The target is alpha-amylase type B isozyme, from Mesangiospermae.

Target sequence: MWPFPSDRVMQGYAYILTHPGTPCIFYDHFFDWGLKEEIDRLVSIRTRQGIHSESKLQIIEADADLYLAEIDSKVIVKLGPRYDVGHLIPGGFKVVAHGKDYAVWEKI

Starting minibinder sequence: QNYEEEKKKENKEFFYNQVKVFRKAIKKKDKEKAKKTFKMIEDLKDGNGLTEKEFKKIFKEVEKEIKKLN

A model of the two together, with the target as the first chain:
């Protein structure tokens, strides 16, 4: 079951593919041509950085217009419409994925 | 439909929002925020929805702006 509204599908994938747990990718989302590329990018980040079900989560910011979290000190995910967030990102991270109301950084 | 066109528009919006944040930081003389935002603009070289020529023009401008902040 997909708990996110249809207009927030990629925010949902940015959340589940960066967070601890075992993410599930729905067939229709993945095989839509445009979503496949964005989802593949997030999967690649997860795999490259070794994020897994027991990864450690640290919430940096949680507000009405911003959710910002760091996973294993290797991945940072931003959800929400606030775009003035780059100064909150620790040194050594590079933005590697972004879309409507989400962005992901990975440790260099 | 227009998924590819909408994605390019979203990439441009993300990029231009960072340039806007950067220029506000320059105007306020906020060196730390300007430096961090400049790095993000640089890291978006391949994900900004612009042509290479358009990106290079903007990047040259922001390089000059951050150098004046010293």
């Amino acid at each position: 079951m997909w708990p996110f509204p249809s207009d927030r599908v990629m925010q949902g994938y940015a959340y589940i593919l960066t967070h601890p747990g075992t993410p599930c990718i729905f067939y229709d989302h993945f095989f839509d041509w445009g979503l496949k590329e964005e989802i593949d990018r997030l999967v690649s980040i997860r795999t490259r950085q070794g994020i897994h079900s027991e990864s450690k989560l640290q919430i940096i910011e949680a507000d009405a217009d911003l959710y910002l979290a760091e996973i294993d000190s290797k991945v940072i995910v931003k959800l929400g419409p606030r775009y003035d967030v780059g100064h909150l990102i620790p040194g050594g991270f590079k933005v590697v994925a972004h879309g409507k109301d989400y962005a992901v950084w990975e440790k260099i | 439909q227009n998924y590819e066109e909408e994605k390019k528009k979203e990439n441009k919006e993300f990029f231009y929002n960072q340039v806007k944040v950067f220029r506000k930081a320059i105007k306020k003389k906020d060196k730390e925020k300007a430096k961090k935002t400049f790095k993000m603009i640089e890291d978006l070289k391949d994900g900004n929805g612009l042509t290479e020529k358009e990106f290079k023009k903007i990047f040259k401008e922001v390089e000059k702006e951050i150098k004046k902040l010293n």

Every structure and every change in binding here comes from a computer prediction, and none has been measured in the lab.

With K33H, in the binder's second helix, predicted binding comes out about equal to the baseline, our starting design. Lys33 forms a salt bridge with the target's Asp84 and rests against its His87. Histidine hydrogen-bonds to both, while the binder's Lys36 loses its hydrogen bond to the His87 backbone. The exchanges seem to balance, and we keep lysine.

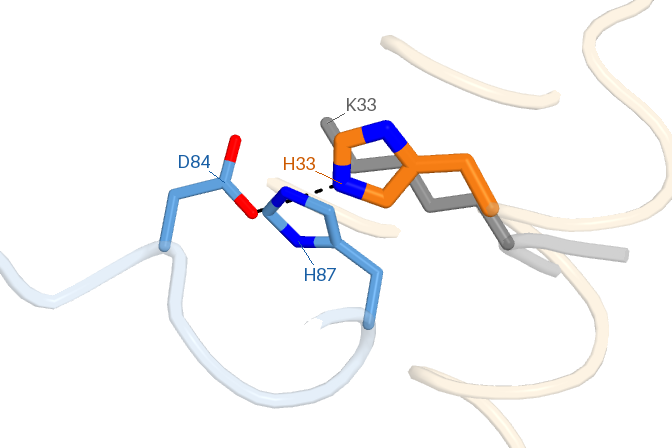
K33H beside the target's Asp84 and His87, with the old side chain in gray, the new one in orange and target residues in blue. These views use one predicted model apiece and draw its polar contacts as dashes; the text follows the consensus of the predictions, so the two can differ.

F14N, applied to the binder's first helix, yields a far looser binder in the prediction. Phe14 lies against the target's His98 and Ala103, a broad nonpolar surface that a small amide probably cannot replace. The mutant cannot be placed reliably on the target, so we can't say what asparagine does there.

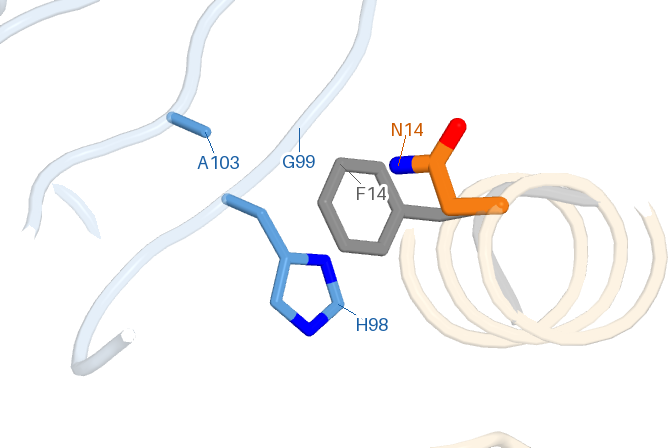
F14N laid onto the baseline's pose, with the target's His98, Gly99 and Ala103.

Y3S with N17M, both in the first helix, appears to impair modelled binding severely. Tyr3 sits against the target's Gly34 and hydrogen-bonds to its Glu38, whereas serine makes no lasting contact. Methionine meets the target's Tyr83 just as Asn17 does. The visible loss is at position 3, but either substitution could contribute.

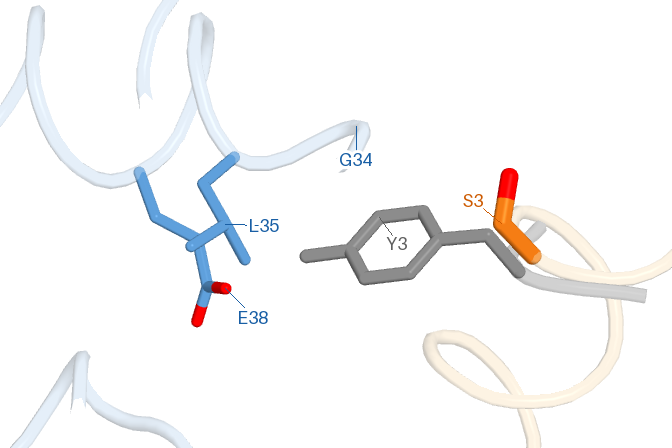
Y3S with the target's Gly34, Leu35 and Glu38.

Introduced together, Y3L and N11Q are a predicted setback for binding. Leucine has no hydroxyl to offer the target's Glu38 and only grazes its Trp33 and Gly34. Further along the first helix, glutamine keeps the contact that Asn11 has with the target's His98. Again, we can't divide the cost between them.

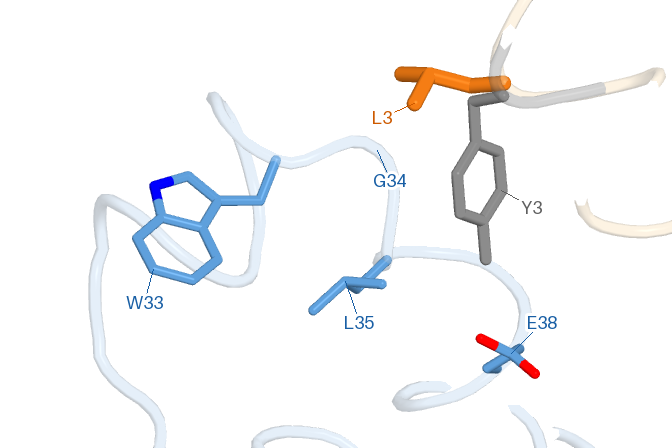
Y3L with the target's Trp33, Gly34, Leu35 and Glu38.

With K39N, in the second helix, computed binding roughly matches the baseline. Lys39 only brushes the target's Phe93, Lys94 and Ile108, so there is probably little to lose when asparagine falls out of reach. The binder's Leu44 also slips off the target's His98, at no evident cost.

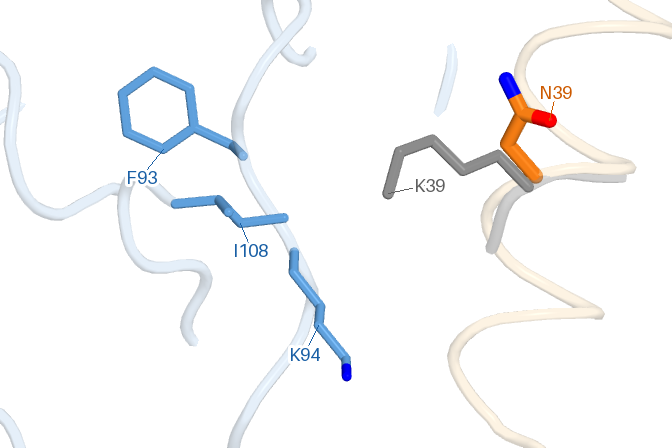
K39N with the target's Phe93, Lys94 and Ile108.

Y3W yields a binder predicted to be equivalent to the baseline. Tryptophan gives up tyrosine's hydrogen bond to the target's Glu38, but lies against its Trp33 as well as Gly34. The larger ring may make up the difference. We stay with tyrosine.

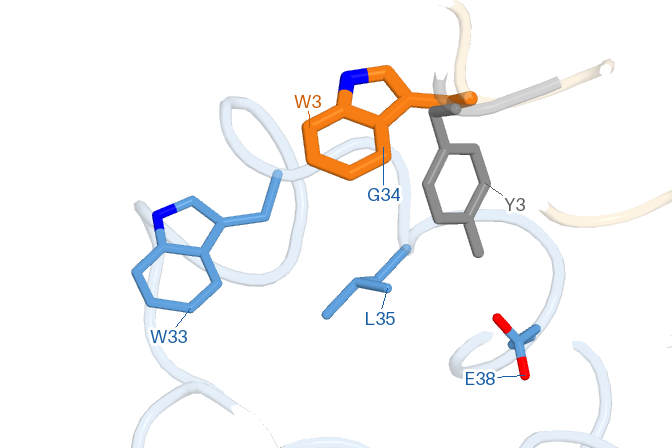
Y3W with the target's Trp33, Gly34, Leu35 and Glu38.

E10A with G47L appears to impair binding in the model. In the first helix, alanine loses Glu10's faint contact with the target's Lys100. In the loop after the second helix, leucine keeps Gly47's backbone hydrogen bond to the target's His98 and adds packing against that residue and Val96. The binder's Met40 gains the target's Gly86, while Leu44 leaves His98. These mixed changes don't single out a cause.

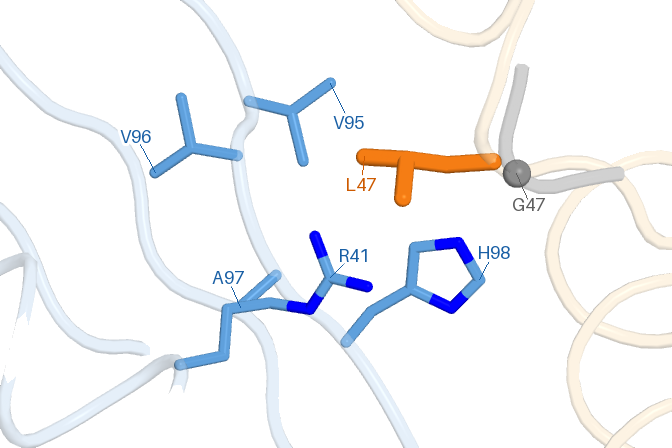
G47L with the target's Arg41, Val95, Val96, Ala97 and His98.

Introduced into the second helix, M40L is a predicted improvement for binding. Both side chains nestle against Val95 and Trp105, on the target's strands. Leucine is branched and less flexible than methionine, so it may fit this hydrophobic patch with less loss of freedom. The contacts alone don't show the advantage: the binder's Phe14 actually loses the target's Ala103, and Lys36 its hydrogen bond to the target's His87. This mutant becomes the baseline.

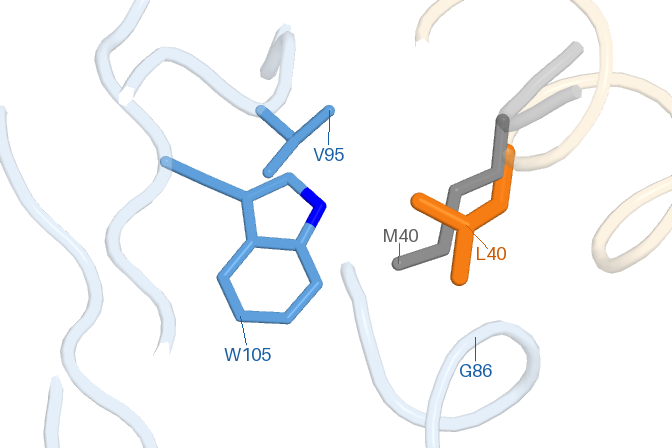
M40L with the target's Gly86, Val95 and Trp105.

With Y3Q, predicted binding comes out level with the new baseline. Here Tyr3 touches the target's Gly34 and Leu35 and hydrogen-bonds to Glu38, while glutamine merely skims Trp33 and Gly34. So neither the ring nor that hydrogen bond seems essential, which cautions us against blaming position 3 for the earlier double mutants. Tyrosine stays.

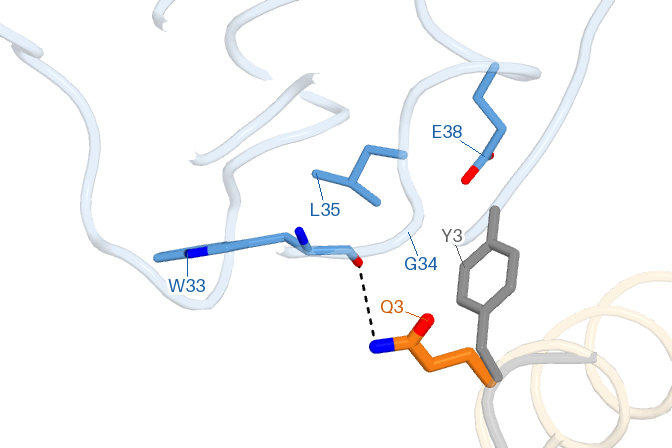
Y3Q with the target's Trp33, Gly34, Leu35 and Glu38.

D43T with L44H, applied to the second helix, yields a much looser modelled binder. Asp43 lies against the target's Lys94, and Leu44 against its Val95 and His98. Removing an acid beside a lysine could hurt, as could putting a polar ring against valine. With no trustworthy structure for this complex, both remain guesses.

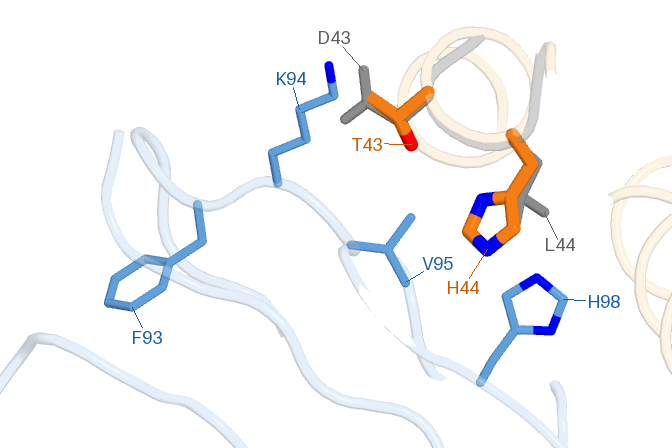
L44H and D43T laid onto the baseline's pose, with the target's Phe93, Lys94, Val95 and His98.

N11L with V21T, both in the first helix, appears to weaken predicted binding. Leucine stays against the target's His98, as asparagine does. Val21 touches the target's Tyr83 and Asp84, but threonine keeps only Asp84, perhaps because a hydroxyl suits the aromatic ring less than a methyl. The binder's Tyr3 gains a hydrogen bond to the target's Gly34 backbone. Neither substitution is isolated.

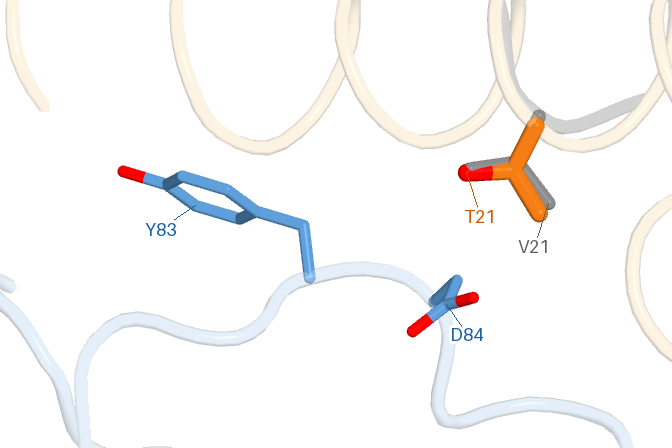
V21T with the target's Tyr83 and Asp84.

Introduced as a pair, Y3V and K33D are a setback for computed binding. Valine retains only a glancing contact with the target's Gly34, losing Leu35 and Glu38. Aspartate still meets the target's His87, but replaces the salt bridge to Asp84 with a like charge. Since glutamine at 3 and histidine at 33 are each tolerated, repulsion is a plausible explanation, though unproven.

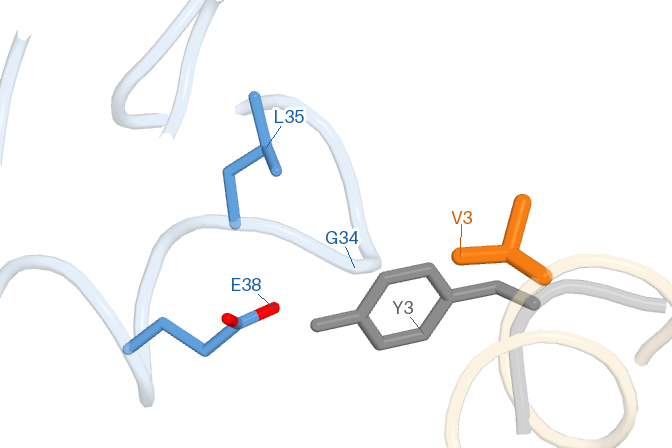
Y3V with the target's Gly34, Leu35 and Glu38.

With E4Y, in the first helix, predicted binding comes out weaker than for the baseline. Glu4 sits close to the target's Glu37, so you might expect removing its charge to help. Tyrosine makes only marginal contact with Glu37, and the contacts don't explain the drop.

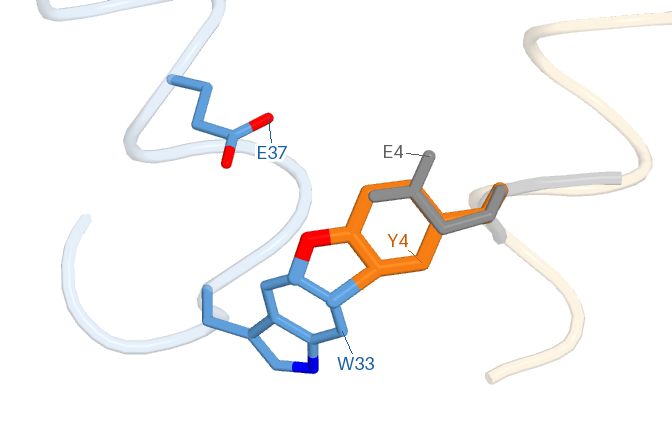
E4Y with the target's Trp33 and Glu37.

L40F yields a far looser binder in the model. Phenylalanine keeps leucine's partners on the target, Val95 and Trp105, and reaches Gly86 too. The binder's Tyr3 also picks up the target's Trp33, and Glu4 moves away from the target's Glu37. All that sounds favorable. But with leucine ahead of methionine and both ahead of phenylalanine, I infer that shape matters here, and a rigid ring may be too bulky.

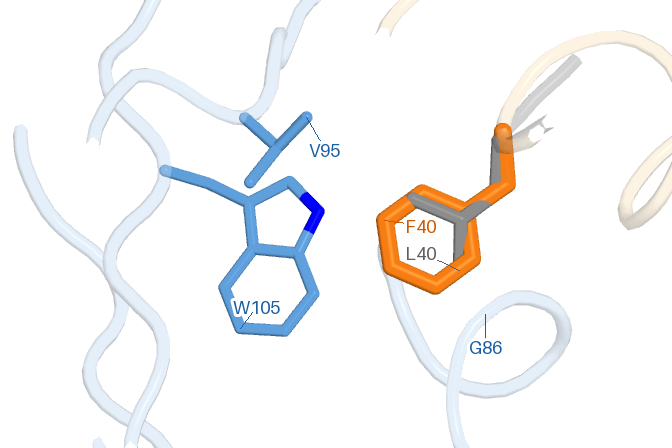
L40F with the target's Gly86, Val95 and Trp105.

K7A with K20R, both in the first helix, appears to impair modelled binding. Lys7 lies along the target's Glu38, forms a salt bridge with it and hydrogen-bonds to the His98 backbone. Alanine can make neither bond, and the binder's Tyr3 loses its own bond to Glu38. Arginine, like Lys20, scarcely reaches the target's Tyr83. That points toward Lys7, although we haven't changed it alone.

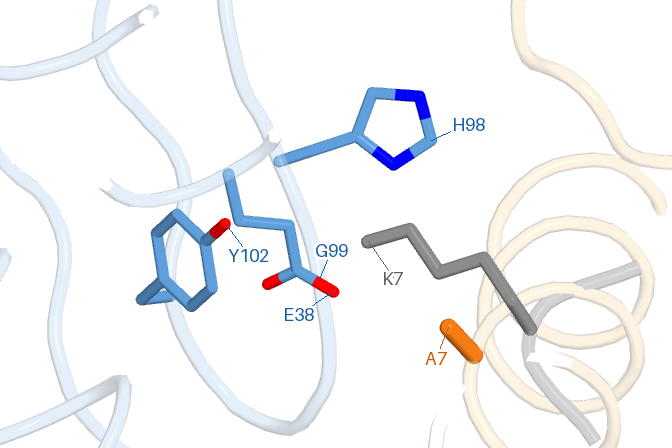
K7A with the target's Glu38, His98, Gly99 and Tyr102.

Introduced together, N11D and G47S are an improvement for predicted binding. Both face the target's His98. Aspartate keeps Asn11's contact, and its charge may suit a histidine neighbor. Serine preserves Gly47's backbone hydrogen bond, then adds a side-chain hydrogen bond and close contact with the same residue. We can't credit either alone, and both join Leu40 in the baseline.

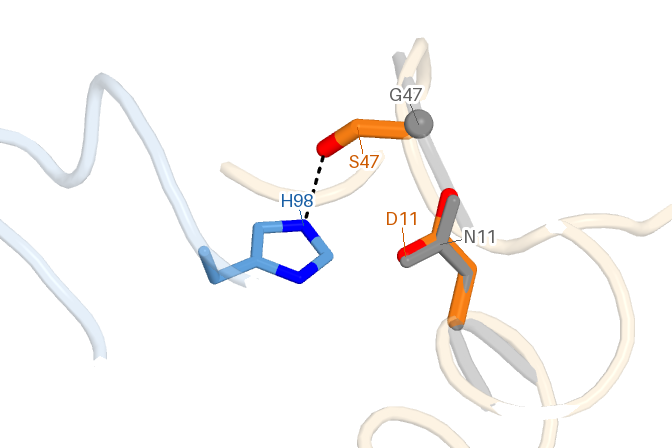
G47S and N11D with the target's His98.

With N17Q, computed binding comes out about equal to this baseline. The longer amide rests on the target's Tyr83 as asparagine does, and the binder's Val21 loses that ring without apparent penalty. That also makes the lost contact a less convincing explanation for the mutant carrying V21T. We keep Asn17.

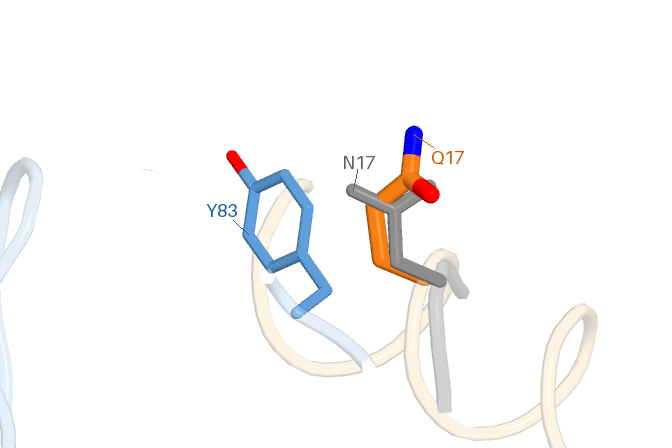
N17Q with the target's Tyr83.

K20Q with D43F yields a binder predicted to be far looser, with no dependable placement on the target. Lys20 hardly touches the target's Tyr83, whereas Asp43 sits against its Lys94. Both mutants that replace Asp43 fare very badly in the model, suggesting a small acid suits that spot, but each carries another substitution.

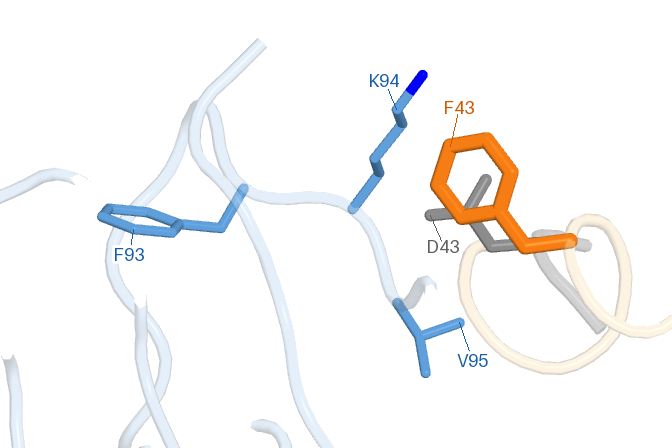
D43F with the target's Phe93, Lys94 and Val95.

Q18I, in the first helix, appears to impair predicted binding. Gln18 hydrogen-bonds to the backbone of the target's Tyr83, and isoleucine can only lean against that residue. Elsewhere, the binder's Phe14 regains the target's Ala103 and Lys39 bonds to its Phe93 backbone, while the binder's Tyr3 and Glu10 lose the target's Leu35 and Lys100. The missing glutamine bond is the simplest explanation, and we keep Gln18.

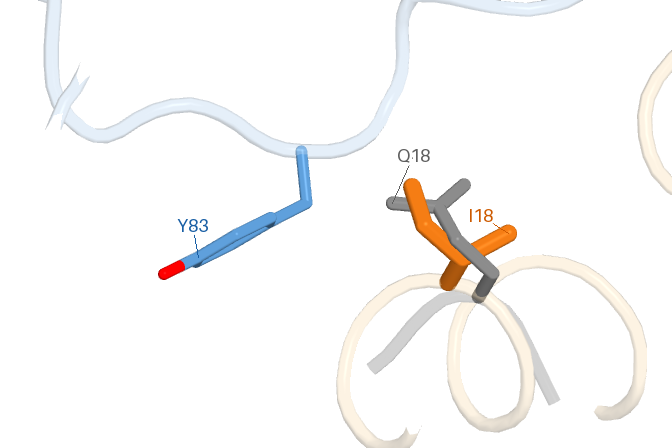
Q18I with the target's Tyr83.

The best design overall therefore carries N11D, M40L and G47S. It is predicted to bind far better than the starting design, with a confidently modelled interface.

Final sequence: QNYEEEKKKEDKEFFYNQVKVFRKAIKKKDKEKAKKTFKLIEDLKDSNGLTEKEFKKIFKEVEKEIKKLN

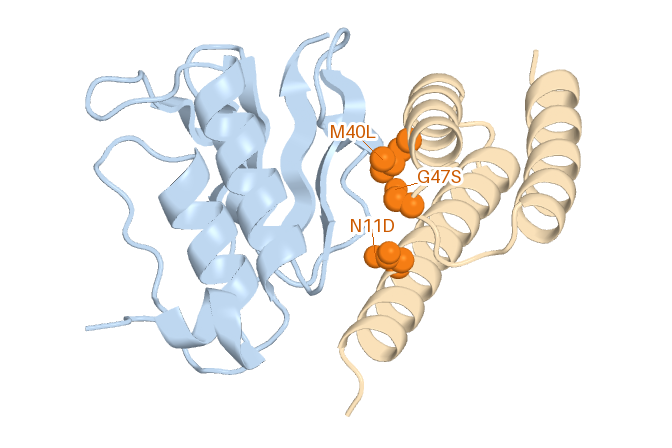
The final complex, with the target in pale blue, the binder in pale orange and the side chains changed by N11D, M40L and G47S as orange spheres.

So what does this target want? The predictions favor a binder that surrounds its His98, with an aromatic ring at position 14, leucine at 44, and aspartate at 11 paired with serine at 47. Against the target's Val95 and Trp105, they favor leucine at 40 over methionine, and strongly over phenylalanine.

Around that center, they favor polar partners: glutamine at 18 for the target's Tyr83 backbone, and lysine or histidine at 33 for its Asp84. Lysine at 7, facing the target's Glu38 and His98, and aspartate at 43, beside its Lys94, also look worth keeping, though that evidence, like the case for Leu44, comes from paired substitutions. There is more freedom at the binder's position 3, which accepts tyrosine, tryptophan or glutamine, and some at 17 and 39.

The predictions argue against a small polar residue at 14, a bulky ring at 40, isoleucine at 18, tyrosine at 4 and, more tentatively, an acid at 33. Against this target, extra contact alone doesn't promise better predicted binding; the side chain's shape and hydrogen-bonding chemistry seem to matter more.